Target, a DUF222 domain-containing protein from Micrococcaceae: MRTTRQHLIVAQTVNAISKGQPGVPYVTALSDGWLLSAPTGSKRICHTVEEVWAAVISVFTDPSLLSRLLKHQQAYADDPDNEGLPARTAQVGSGLTARAAV

Starting antibody Fv: VH: QVQLVQSGAEVKKPGASVKVSCKAFGYTFTDYFIHWVRQAPGQGLEWVGWIFPDEGNTKYAQKFQGRVTMTRDTSISTAYMELSRLRSDDTAVYYCARDRRLYKKFAFDVWGQGTMVTVSS VL: DIQMTQSPSSVSASVGDRVTIACRASQDVDNNLNWYQQRPGKAPQLLIYAADSLHSGVPSRFSGSGSGTDFTLTINSLQPEDFATYYCQQSYDDPYTFGGGTKLEIK

A model of the two together, with the target as the first chain:
């Protein structure tokens, strides 16, 4: 079972890594998952970290932007200040981003 | 050099309120939960609640619901706990503590020095 | 609420002794169990998290074991700085309750 604490940490991590990119949804923690709010006003509910990253990654249509996202995810995961759930969240993202970039 | 520094001791009368501060140093304040724990004289530790400073989300132990408010000011990296309608059994040392951000688990890896709150007639 | 019961409430021991402290949860908390040390007049300090993982900088003479409802803190070869009060805490569900403490005193 994932707690509200865990959902907040995941949301913060995804937002921190993906900020500054046009079209990226903002991630808000829910008791049973996450709400993704796109700048267009569209909303989506996700229930796994993989679903959250898939939605974020789908906004990155340019291979060079995907490469930059991957570098941000990897740097974030390697930062000792992000040890624990933040690093694990980033690692899930980098695995998915690397697959999308092939 | 990671540390939490709390405000000084307080003496209050029953029915009053107290607001304790907890200033964070040496880390990114918005990245970590702050928990509040109290300890009555000669007694054990009691969890009061947490705040997540990024967006200000809170959770309180049911015992304190309606009497406690946790806030923060991210511009000065400071968390606050306000406890209202004080009574003599609220006399305790109040600690703030940082959540270690463990995967699926948590523990408190950094503690403030404590703030003694005395409630007396 | 999950109740945490520590035993003994106090123990007298000598430098060099081995001490064990027990902690029992009123329900299954998996390995969501932490241990803290509190010296007189000081804030608690984290010793062990996730039942058996040593926090950074904690000497290897400290160890934790157990899962579910029954947990143990072991201190091998006591040192003068180990005379303190020890608390267990479950981190499974709120309120995140602590045990009543075990005071370790010099004999």
């Amino acid at each position: 079972m994932r707690t509200t604490r865990q959902h907040l940490i995941v949301a913060q991590t995804v937002n921190a890594i993906s900020k500054g990119q046009p079209g990226v949804p903002y991630v808000t923690a829910l008791s049973d998952g996450w709400l993704l709010s796109a700048p267009t006003g569209s909303k989506r509910i996700c229930h796994t970290v993989e679903e959250v990253w898939a939605a974020v990654i789908s906004v990155f249509t340019d291979p060079s932007l995907l490469s930059r996202l991957l570098k941000h995810q990897q740097a974030y995961a390697d930062d000792p200040d992000n040890e624990g759930l933040p690093a694990r969240t980033a690692q899930v993202g980098s695995g998915l981003t690397a697959r999308a970039a092939v | 050099q990671v540390q939490l520094v709390q405000s000084g001791a307080e003496v209050k009368k029953p029915g009053a309120s107290v607001k304790v501060s907890c200033k964070a140093f040496g880390y990114t304040f918005t990245d970590y939960f702050i928990h509040w724990v109290r300890q009555a004289p000669g007694q054990g530790l009691e969890w009061v609640g947490w705040i997540f400073p990024d967006e200000g989300n809170t959770k309180y132990a049911q015992k304190f619901q309606g009497r406690v408010t946790m806030t923060r000011d991210t511009s000065i990296s400071t968390a606050y706990m306000e406890l209202s309608r004080l009574r003599s059994d609220d006399t305790a040392v109040y600690y703030c503590a940082r959540d270690r951000r463990l995967y699926k688990k948590f523990a408190f890896d950094v503690w403030g020095q404590g703030t003694m709150v005395t409630v007396s007639s | 609420d999950i109740q945490m019961t520590q035993s003994p409430s106090s123990v007298s021991a000598s430098v060099g002794d081995r001490v064990t402290i027990a902690c029992r949860a009123s329900q299954d908390v998996d390995n969501n169990l932490n241990w803290y040390q509190q010296r007189p007049g000081k804030a608690p300090q984290l010793l062990i998290y996730a039942a058996d993982s040593l926090h950074s900088g904690v000497p290897s003479r400290f160890s934790g074991s157990g899962s579910g409802t029954d947990f143990t803190l072991t201190i091998n070869s006591l040192q003068p700085e180990d005379f303190a009060t020890y608390y267990c805490q479950q981190s499974y569900d709120d309120p995140y309750t602590f045990g009543g403490g075990t005071k370790l005193e010099i004999k």

The site centred on the target helix carrying Arg5, Leu8, Ile9 and Gln12, and extended to Tyr26 on a strand and to a loop and helix running from Asp81 to Arg88. Binder residues are marked HC (heavy chain) or LC (light chain) and numbered sequentially along each chain; unmarked residues are the target's. All structures and binding outcomes were computed predictions, and none was measured.

Step 1 changed LC valine 29 to isoleucine and LC proline 95 to tyrosine, neither of which had steadily touched the target. On a quick computed pass, the pair seemed to help binding, and it was kept. The new residues also made no steady contact, so the effect was probably indirect. HC Trp50 gained packing against Arg5, HC Glu55 against Tyr26 and HC Leu102 against Glu83, while HC Asp99 lost its salt bridge to Arg5.

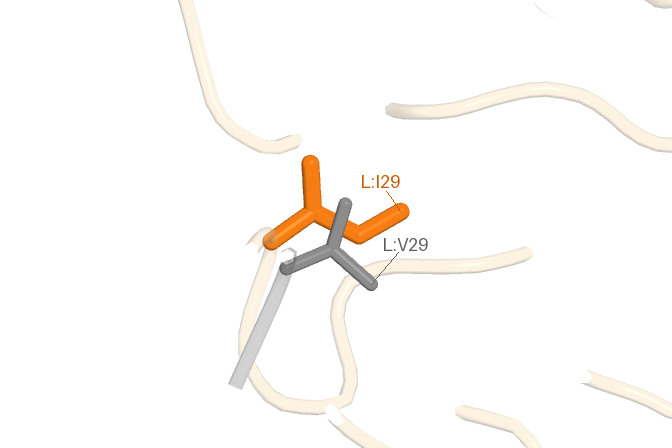
LC valine 29 to isoleucine, old side chain gray and new orange, with no target residue (blue in close-ups) near enough to draw. These views use one predicted model apiece and draw its polar contacts as dashes; the text follows the consensus of the predictions, so the two can differ.

Step 2 changed HC phenylalanine 52 to histidine and HC aspartate 54 to glutamate. The ring had rested on Leu8 and Gln12, and the aspartate had hydrogen-bonded to Gln12. Against the target, this made for a far worse predicted binder. No reliable pose emerged, and a more polar ring or a longer acid could have been responsible.

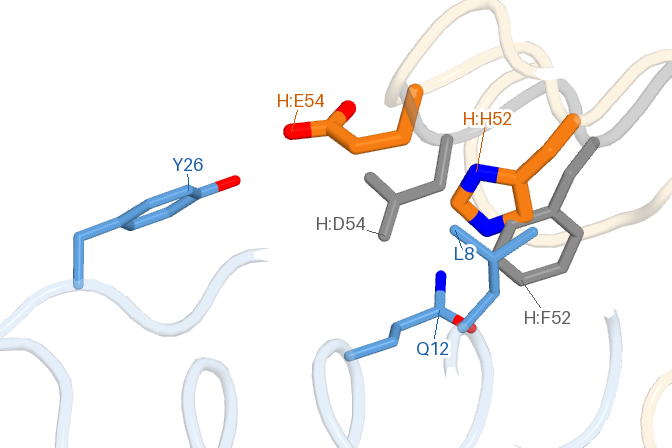
HC phenylalanine 52 to histidine and HC aspartate 54 to glutamate, with Leu8, Gln12 and Tyr26.

Step 3 changed HC aspartate 54 to leucine and HC phenylalanine 106 to methionine, replacing a partner of Gln12 and a ring lying against Arg5, Gln6 and Ile9. The modelled hold was left much looser than that of the best design so far. The binder could not be placed with confidence, perhaps for want of the hydrogen bond, the flat ring or both.

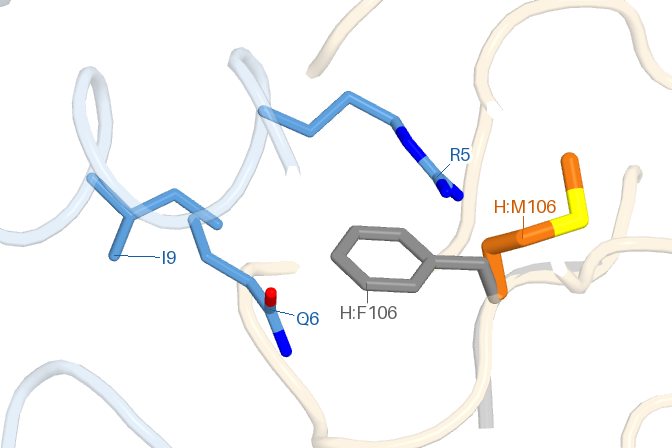
HC phenylalanine 106 to methionine, overlaid on the earlier pose, with Arg5, Gln6 and Ile9.

Step 4 changed HC arginine 101 to glutamate. The arginine had hydrogen-bonded to Asn82 and leaned on Pro86. Binding was expected to be far weaker, and the pose was uncertain. In this background, the loop may have held the new negative charge too near Asp81 and Glu83.

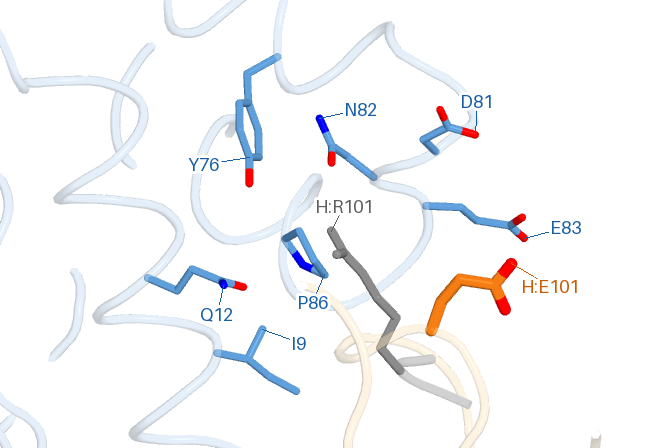
HC arginine 101 to glutamate, overlaid on the earlier pose, with Asp81, Asn82, Glu83 and Pro86.

Step 5 changed LC serine 91 to glycine and LC aspartate 93 to glutamate. Both had hydrogen-bonded to Arg5 through their backbones. Once mutated, the binder was predicted to grip far more loosely, with no settled pose. Backbone bonds depend on loop shape, which either mutation might have disturbed.

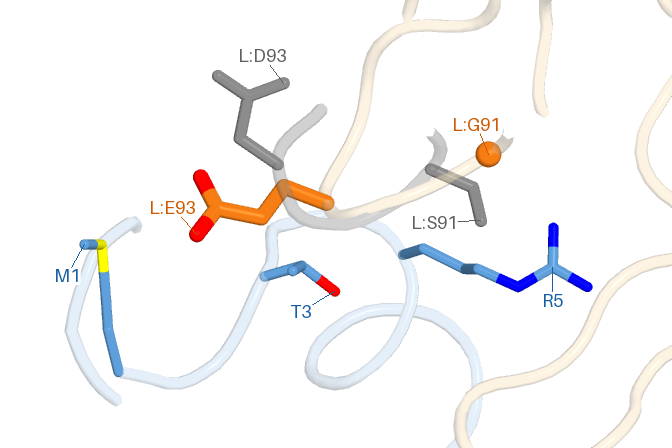
LC serine 91 to glycine and LC aspartate 93 to glutamate, with Met1, Thr3 and Arg5.

Step 6 changed HC phenylalanine 52 to tryptophan and LC aspartate 94 to tyrosine. The phenylalanine had covered Leu8 and Gln12; the aspartate had touched Thr3, hydrogen-bonded to Thr4 and the helix backbone, and formed a salt bridge with Arg5. In the prediction, the pair seemed to hurt binding badly. No dependable pose was available to separate added bulk from lost charge.

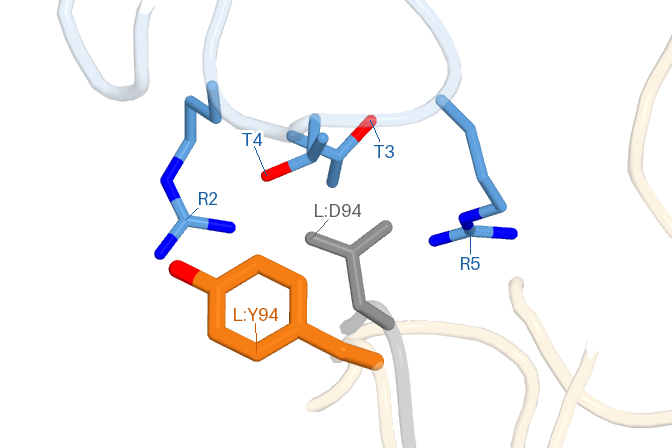
LC aspartate 94 to tyrosine, overlaid on the earlier pose, with Arg2, Thr3, Thr4 and Arg5.

Step 7 changed HC tyrosine 103 to histidine and HC phenylalanine 106 to leucine. The tyrosine had lain against Gln6 and Leu85, the phenylalanine against Arg5, Gln6 and Ile9. This made for a much worse computed binder, whose placement was unresolved. Thinner packing along the helix was one possible cause.

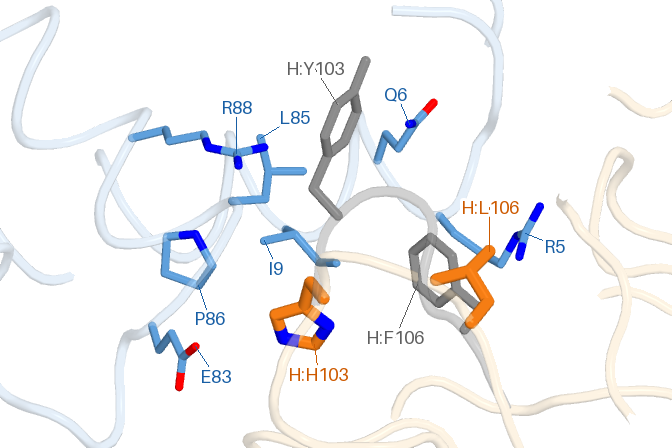
HC tyrosine 103 to histidine and HC phenylalanine 106 to leucine, overlaid on the earlier pose, with Arg5, Gln6, Ile9 and Leu85.

Step 8 changed HC phenylalanine 52 to asparagine and HC tyrosine 103 to histidine. The former had touched Leu8 and Gln12, the latter Gln6 and Leu85. The mutations left the predicted hold far looser. No trustworthy pose formed, and neither mutation could be blamed from this pair alone.

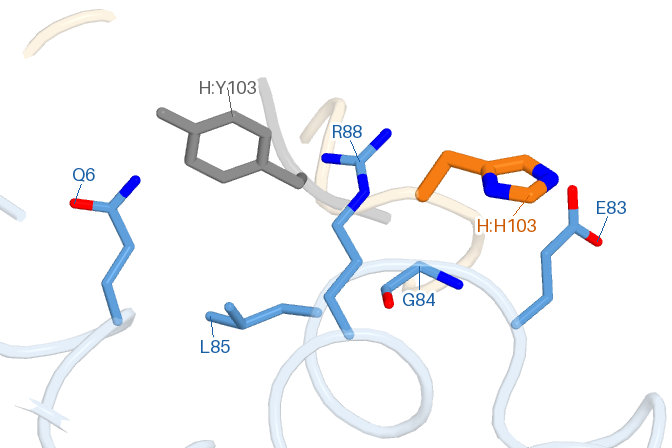
HC tyrosine 103 to histidine, overlaid on the earlier pose, with Gln6, Leu85 and Arg88.

Step 9 changed HC aspartate 54 to proline, where the acid had packed against Gln12 and hydrogen-bonded to it. Expected binding was weaker than for the best design so far, still that of step 1. Proline only grazed Gln12, and the reduced contact or a stiffened loop probably accounted for the loss.

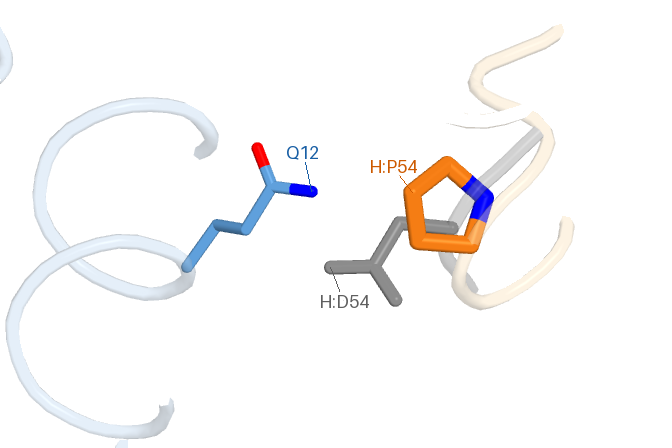
HC aspartate 54 to proline, with Gln12.

Step 10 changed HC aspartate 31 to asparagine. The aspartate had only brushed Gln12. With this mutation, the binder was predicted to grip more tightly, and it became the best design so far. Asparagine hydrogen-bonded to Gln12 and Asp81, although LC Tyr92 lost its backbone bond to Arg5. An amide can donate a hydrogen bond to a carboxylate that an acid would repel, which likely explained the gain.

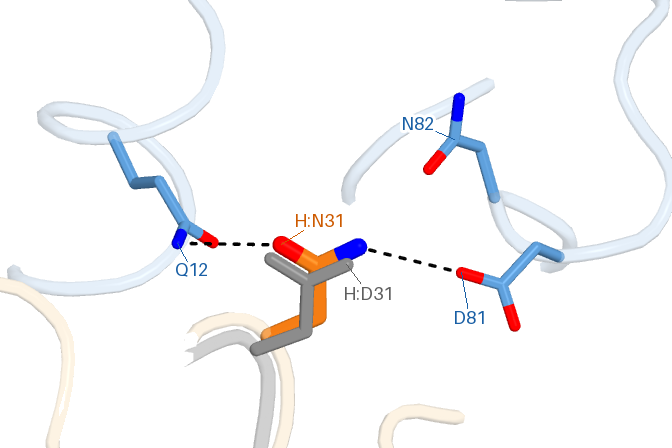
HC aspartate 31 to asparagine, with Gln12, Asp81 and Asn82.

Step 11 changed only HC phenylalanine 52 to asparagine, removing the ring over Leu8 and Gln12. On a quick computed pass, it seemed to hurt binding severely, leaving no credible pose. This mutation could thus have sufficed for the loss in step 8, presumably because a small amide covers leucine poorly.

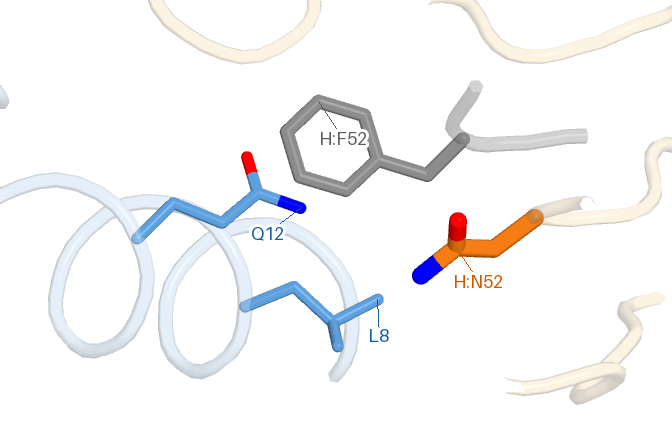
HC phenylalanine 52 to asparagine, with Leu8 and Gln12.

Step 12 changed HC glutamate 55 to tryptophan and LC aspartate 94 to glutamine. The glutamate had hydrogen-bonded to Tyr26, and the aspartate had engaged Thr3, Thr4 and Arg5. The result was a far worse predicted binder with no clear placement. Losing either acid's polar contacts might have been enough.

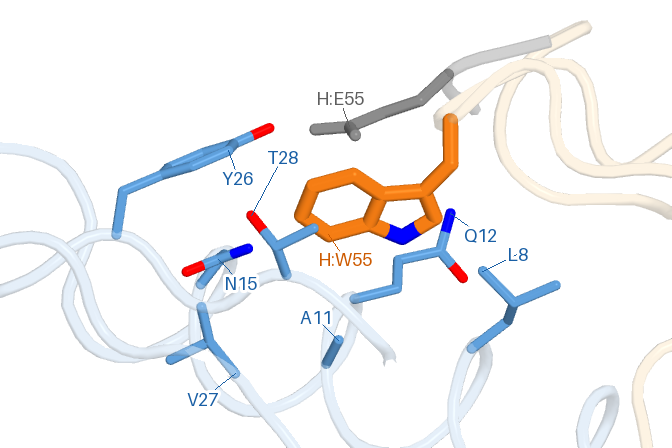
HC glutamate 55 to tryptophan, with Leu8, Gln12, Asn15 and Tyr26.

Step 13 changed HC tryptophan 50 to phenylalanine. The indole had spanned Thr4, Arg5 and Leu8. The mutation left the modelled hold looser. The smaller ring reached only Arg5, and new hydrogen bonds elsewhere, including HC Lys59 to Thr4, apparently did not repay the lost packing.

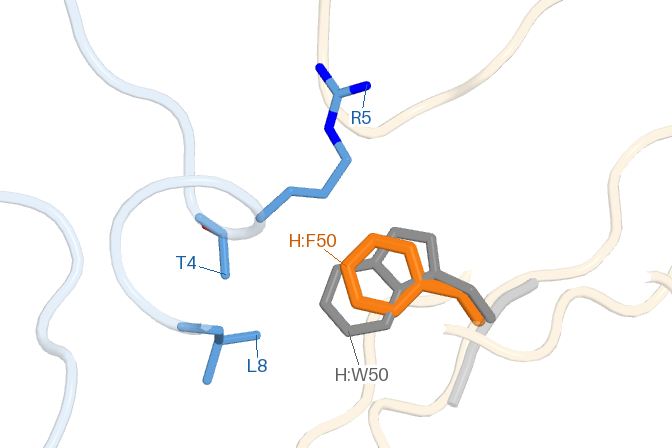
HC tryptophan 50 to phenylalanine, with Thr4, Arg5 and Leu8.

Step 14 changed LC tyrosine 92 to arginine. The tyrosine had rested on Arg2 and bonded to it through its own backbone. Binding was expected to be on par with the best design so far, and the mutation was not kept. The new residue's backbone bonded to Arg5 instead, which suggested a roughly even trade.

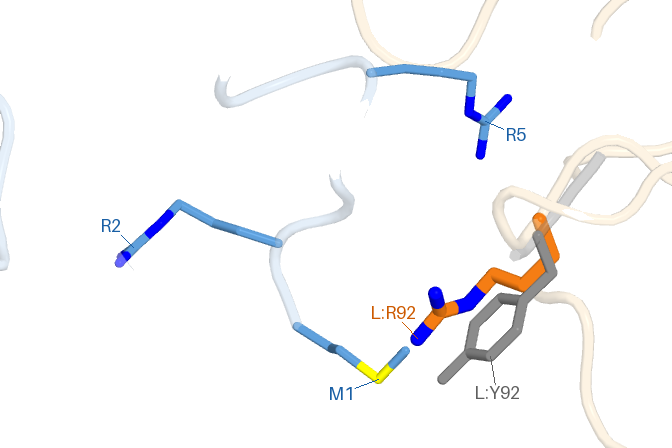
LC tyrosine 92 to arginine, with Met1, Arg2 and Arg5.

Step 15 changed HC asparagine 31 to arginine, replacing the amide bonded to Gln12 and Asp81. The binder was predicted to grip about as tightly as before, so asparagine stayed. Arginine formed salt bridges with Asp79 and Asp81, perhaps just offsetting the lost Gln12 bond and the cost of ordering a long side chain.

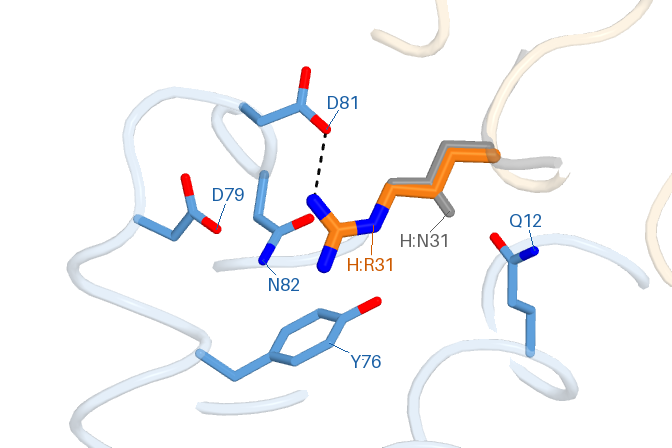
HC asparagine 31 to arginine, with Gln12, Asp79 and Asp81.

Step 16 changed HC tyrosine 103 to glycine. The ring had by then been lying against Leu85 and Arg88. In the prediction, the mutation seemed to help binding, and it was carried forward. The glycine backbone hydrogen-bonded to Gln6, HC Arg101 gained bonds to Gln12 and Tyr76, and LC Tyr92 exchanged Arg2 for Arg5. Less bulk and more flexibility may have let the loop settle better.

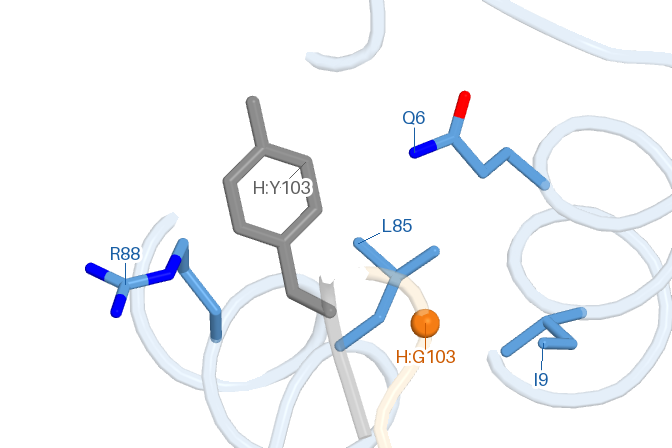
HC tyrosine 103 to glycine, with Gln6, Ile9, Leu85 and Arg88.

Step 17 changed HC arginine 101 to leucine and LC aspartate 94 to glutamine. The arginine had bonded to Gln12, Tyr76 and Asn82 and paired with Asp81; the aspartate had held Thr4 and Arg5. This made for a far worse modelled binder, without a reliable pose. Both mutations removed a salt-bridging charge, so either could have mattered.

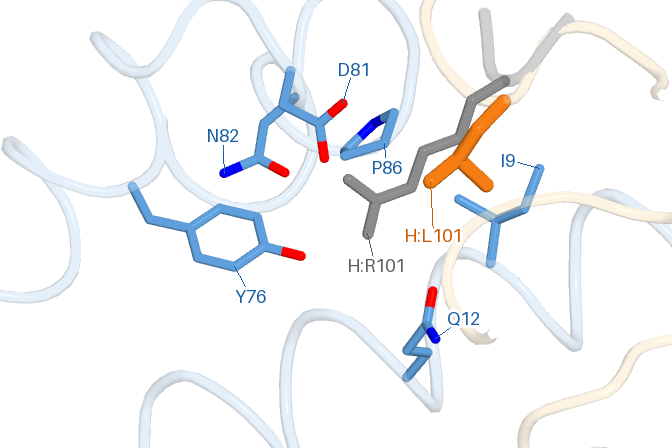
HC arginine 101 to leucine, overlaid on the earlier pose, with Gln12, Tyr76, Asp81 and Asn82.

Step 18 changed HC arginine 101 to glutamate and LC asparagine 31 to aspartate. The arginine had held that same network around Asp81, while the asparagine had no steady contact. The pair left the predicted hold tighter, and both were kept. Glutamate lay against Gly84 and Leu85, bonded to the Leu85 backbone and formed a salt bridge with Arg88. LC Asp31 made no lasting contact, LC Tyr92 regained Arg2, and HC Asp54 lost its Gln12 hydrogen bond. The contrast with step 4 suggested that HC Gly103 had opened a route to Arg88, but HC Asn31 and LC Asp31 also differed, and no variant isolated the cause.

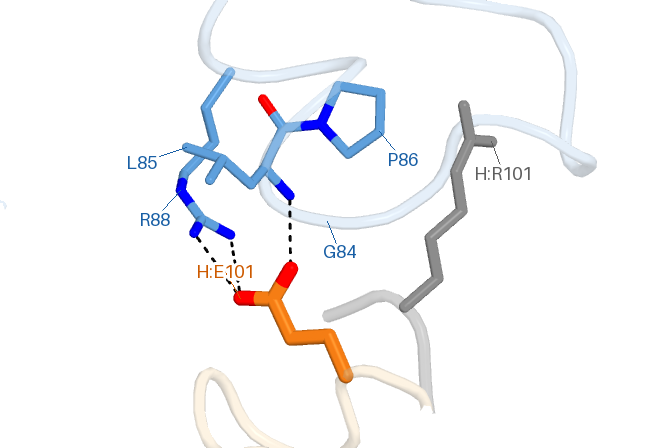
HC arginine 101 to glutamate, the old binder overlaid on the new pose, with Gly84, Leu85, Pro86 and Arg88.

The step 18 design was the best overall, predicted to bind far better than the start. It carried HC Asn31, HC Glu101, HC Gly103, LC Ile29, LC Asp31 and LC Tyr95.

Final design: VH: QVQLVQSGAEVKKPGASVKVSCKAFGYTFTNYFIHWVRQAPGQGLEWVGWIFPDEGNTKYAQKFQGRVTMTRDTSISTAYMELSRLRSDDTAVYYCARDRELGKKFAFDVWGQGTMVTVSS VL: DIQMTQSPSSVSASVGDRVTIACRASQDIDDNLNWYQQRPGKAPQLLIYAADSLHSGVPSRFSGSGSGTDFTLTINSLQPEDFATYYCQQSYDDYYTFGGGTKLEIK

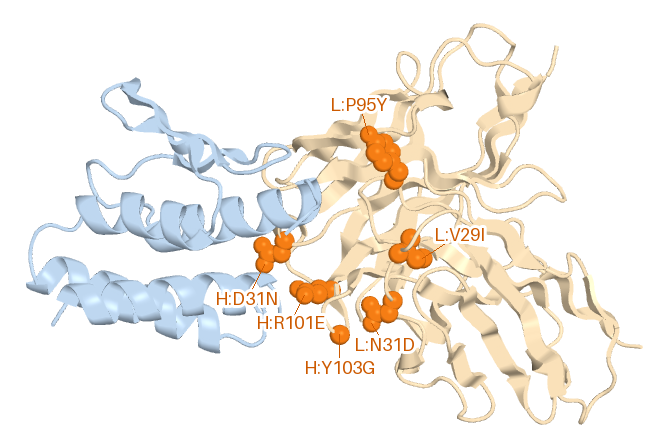
The final complex, target pale blue and binder pale orange, with side chains that differ from the start as orange spheres.

Overall, the predictions favored aromatic cover of the helix from Arg5 to Gln12, supplied by HC Phe33, HC Trp50, HC Phe52 and HC Phe106. Single mutations supported the large indole at HC 50 and the nonpolar ring at HC 52. Around Arg5, the favored designs kept LC Asp94 and the backbone bonds of LC Ser91 and LC Asp93, though these were only mutated in pairs. Near Gln12 and Asp81, they had a hydrogen-bond donor at HC 31 and aspartate at HC 54, with HC Glu55 meeting Tyr26. Glycine was favored at HC 103, and glutamate at HC 101, facing Arg88, only alongside the other retained mutations. The predictions argued against shrinking HC 50 or HC 52, proline at HC 54, an acid at HC 31 and, less certainly, removing the charge at LC 94 or the ring at HC 106.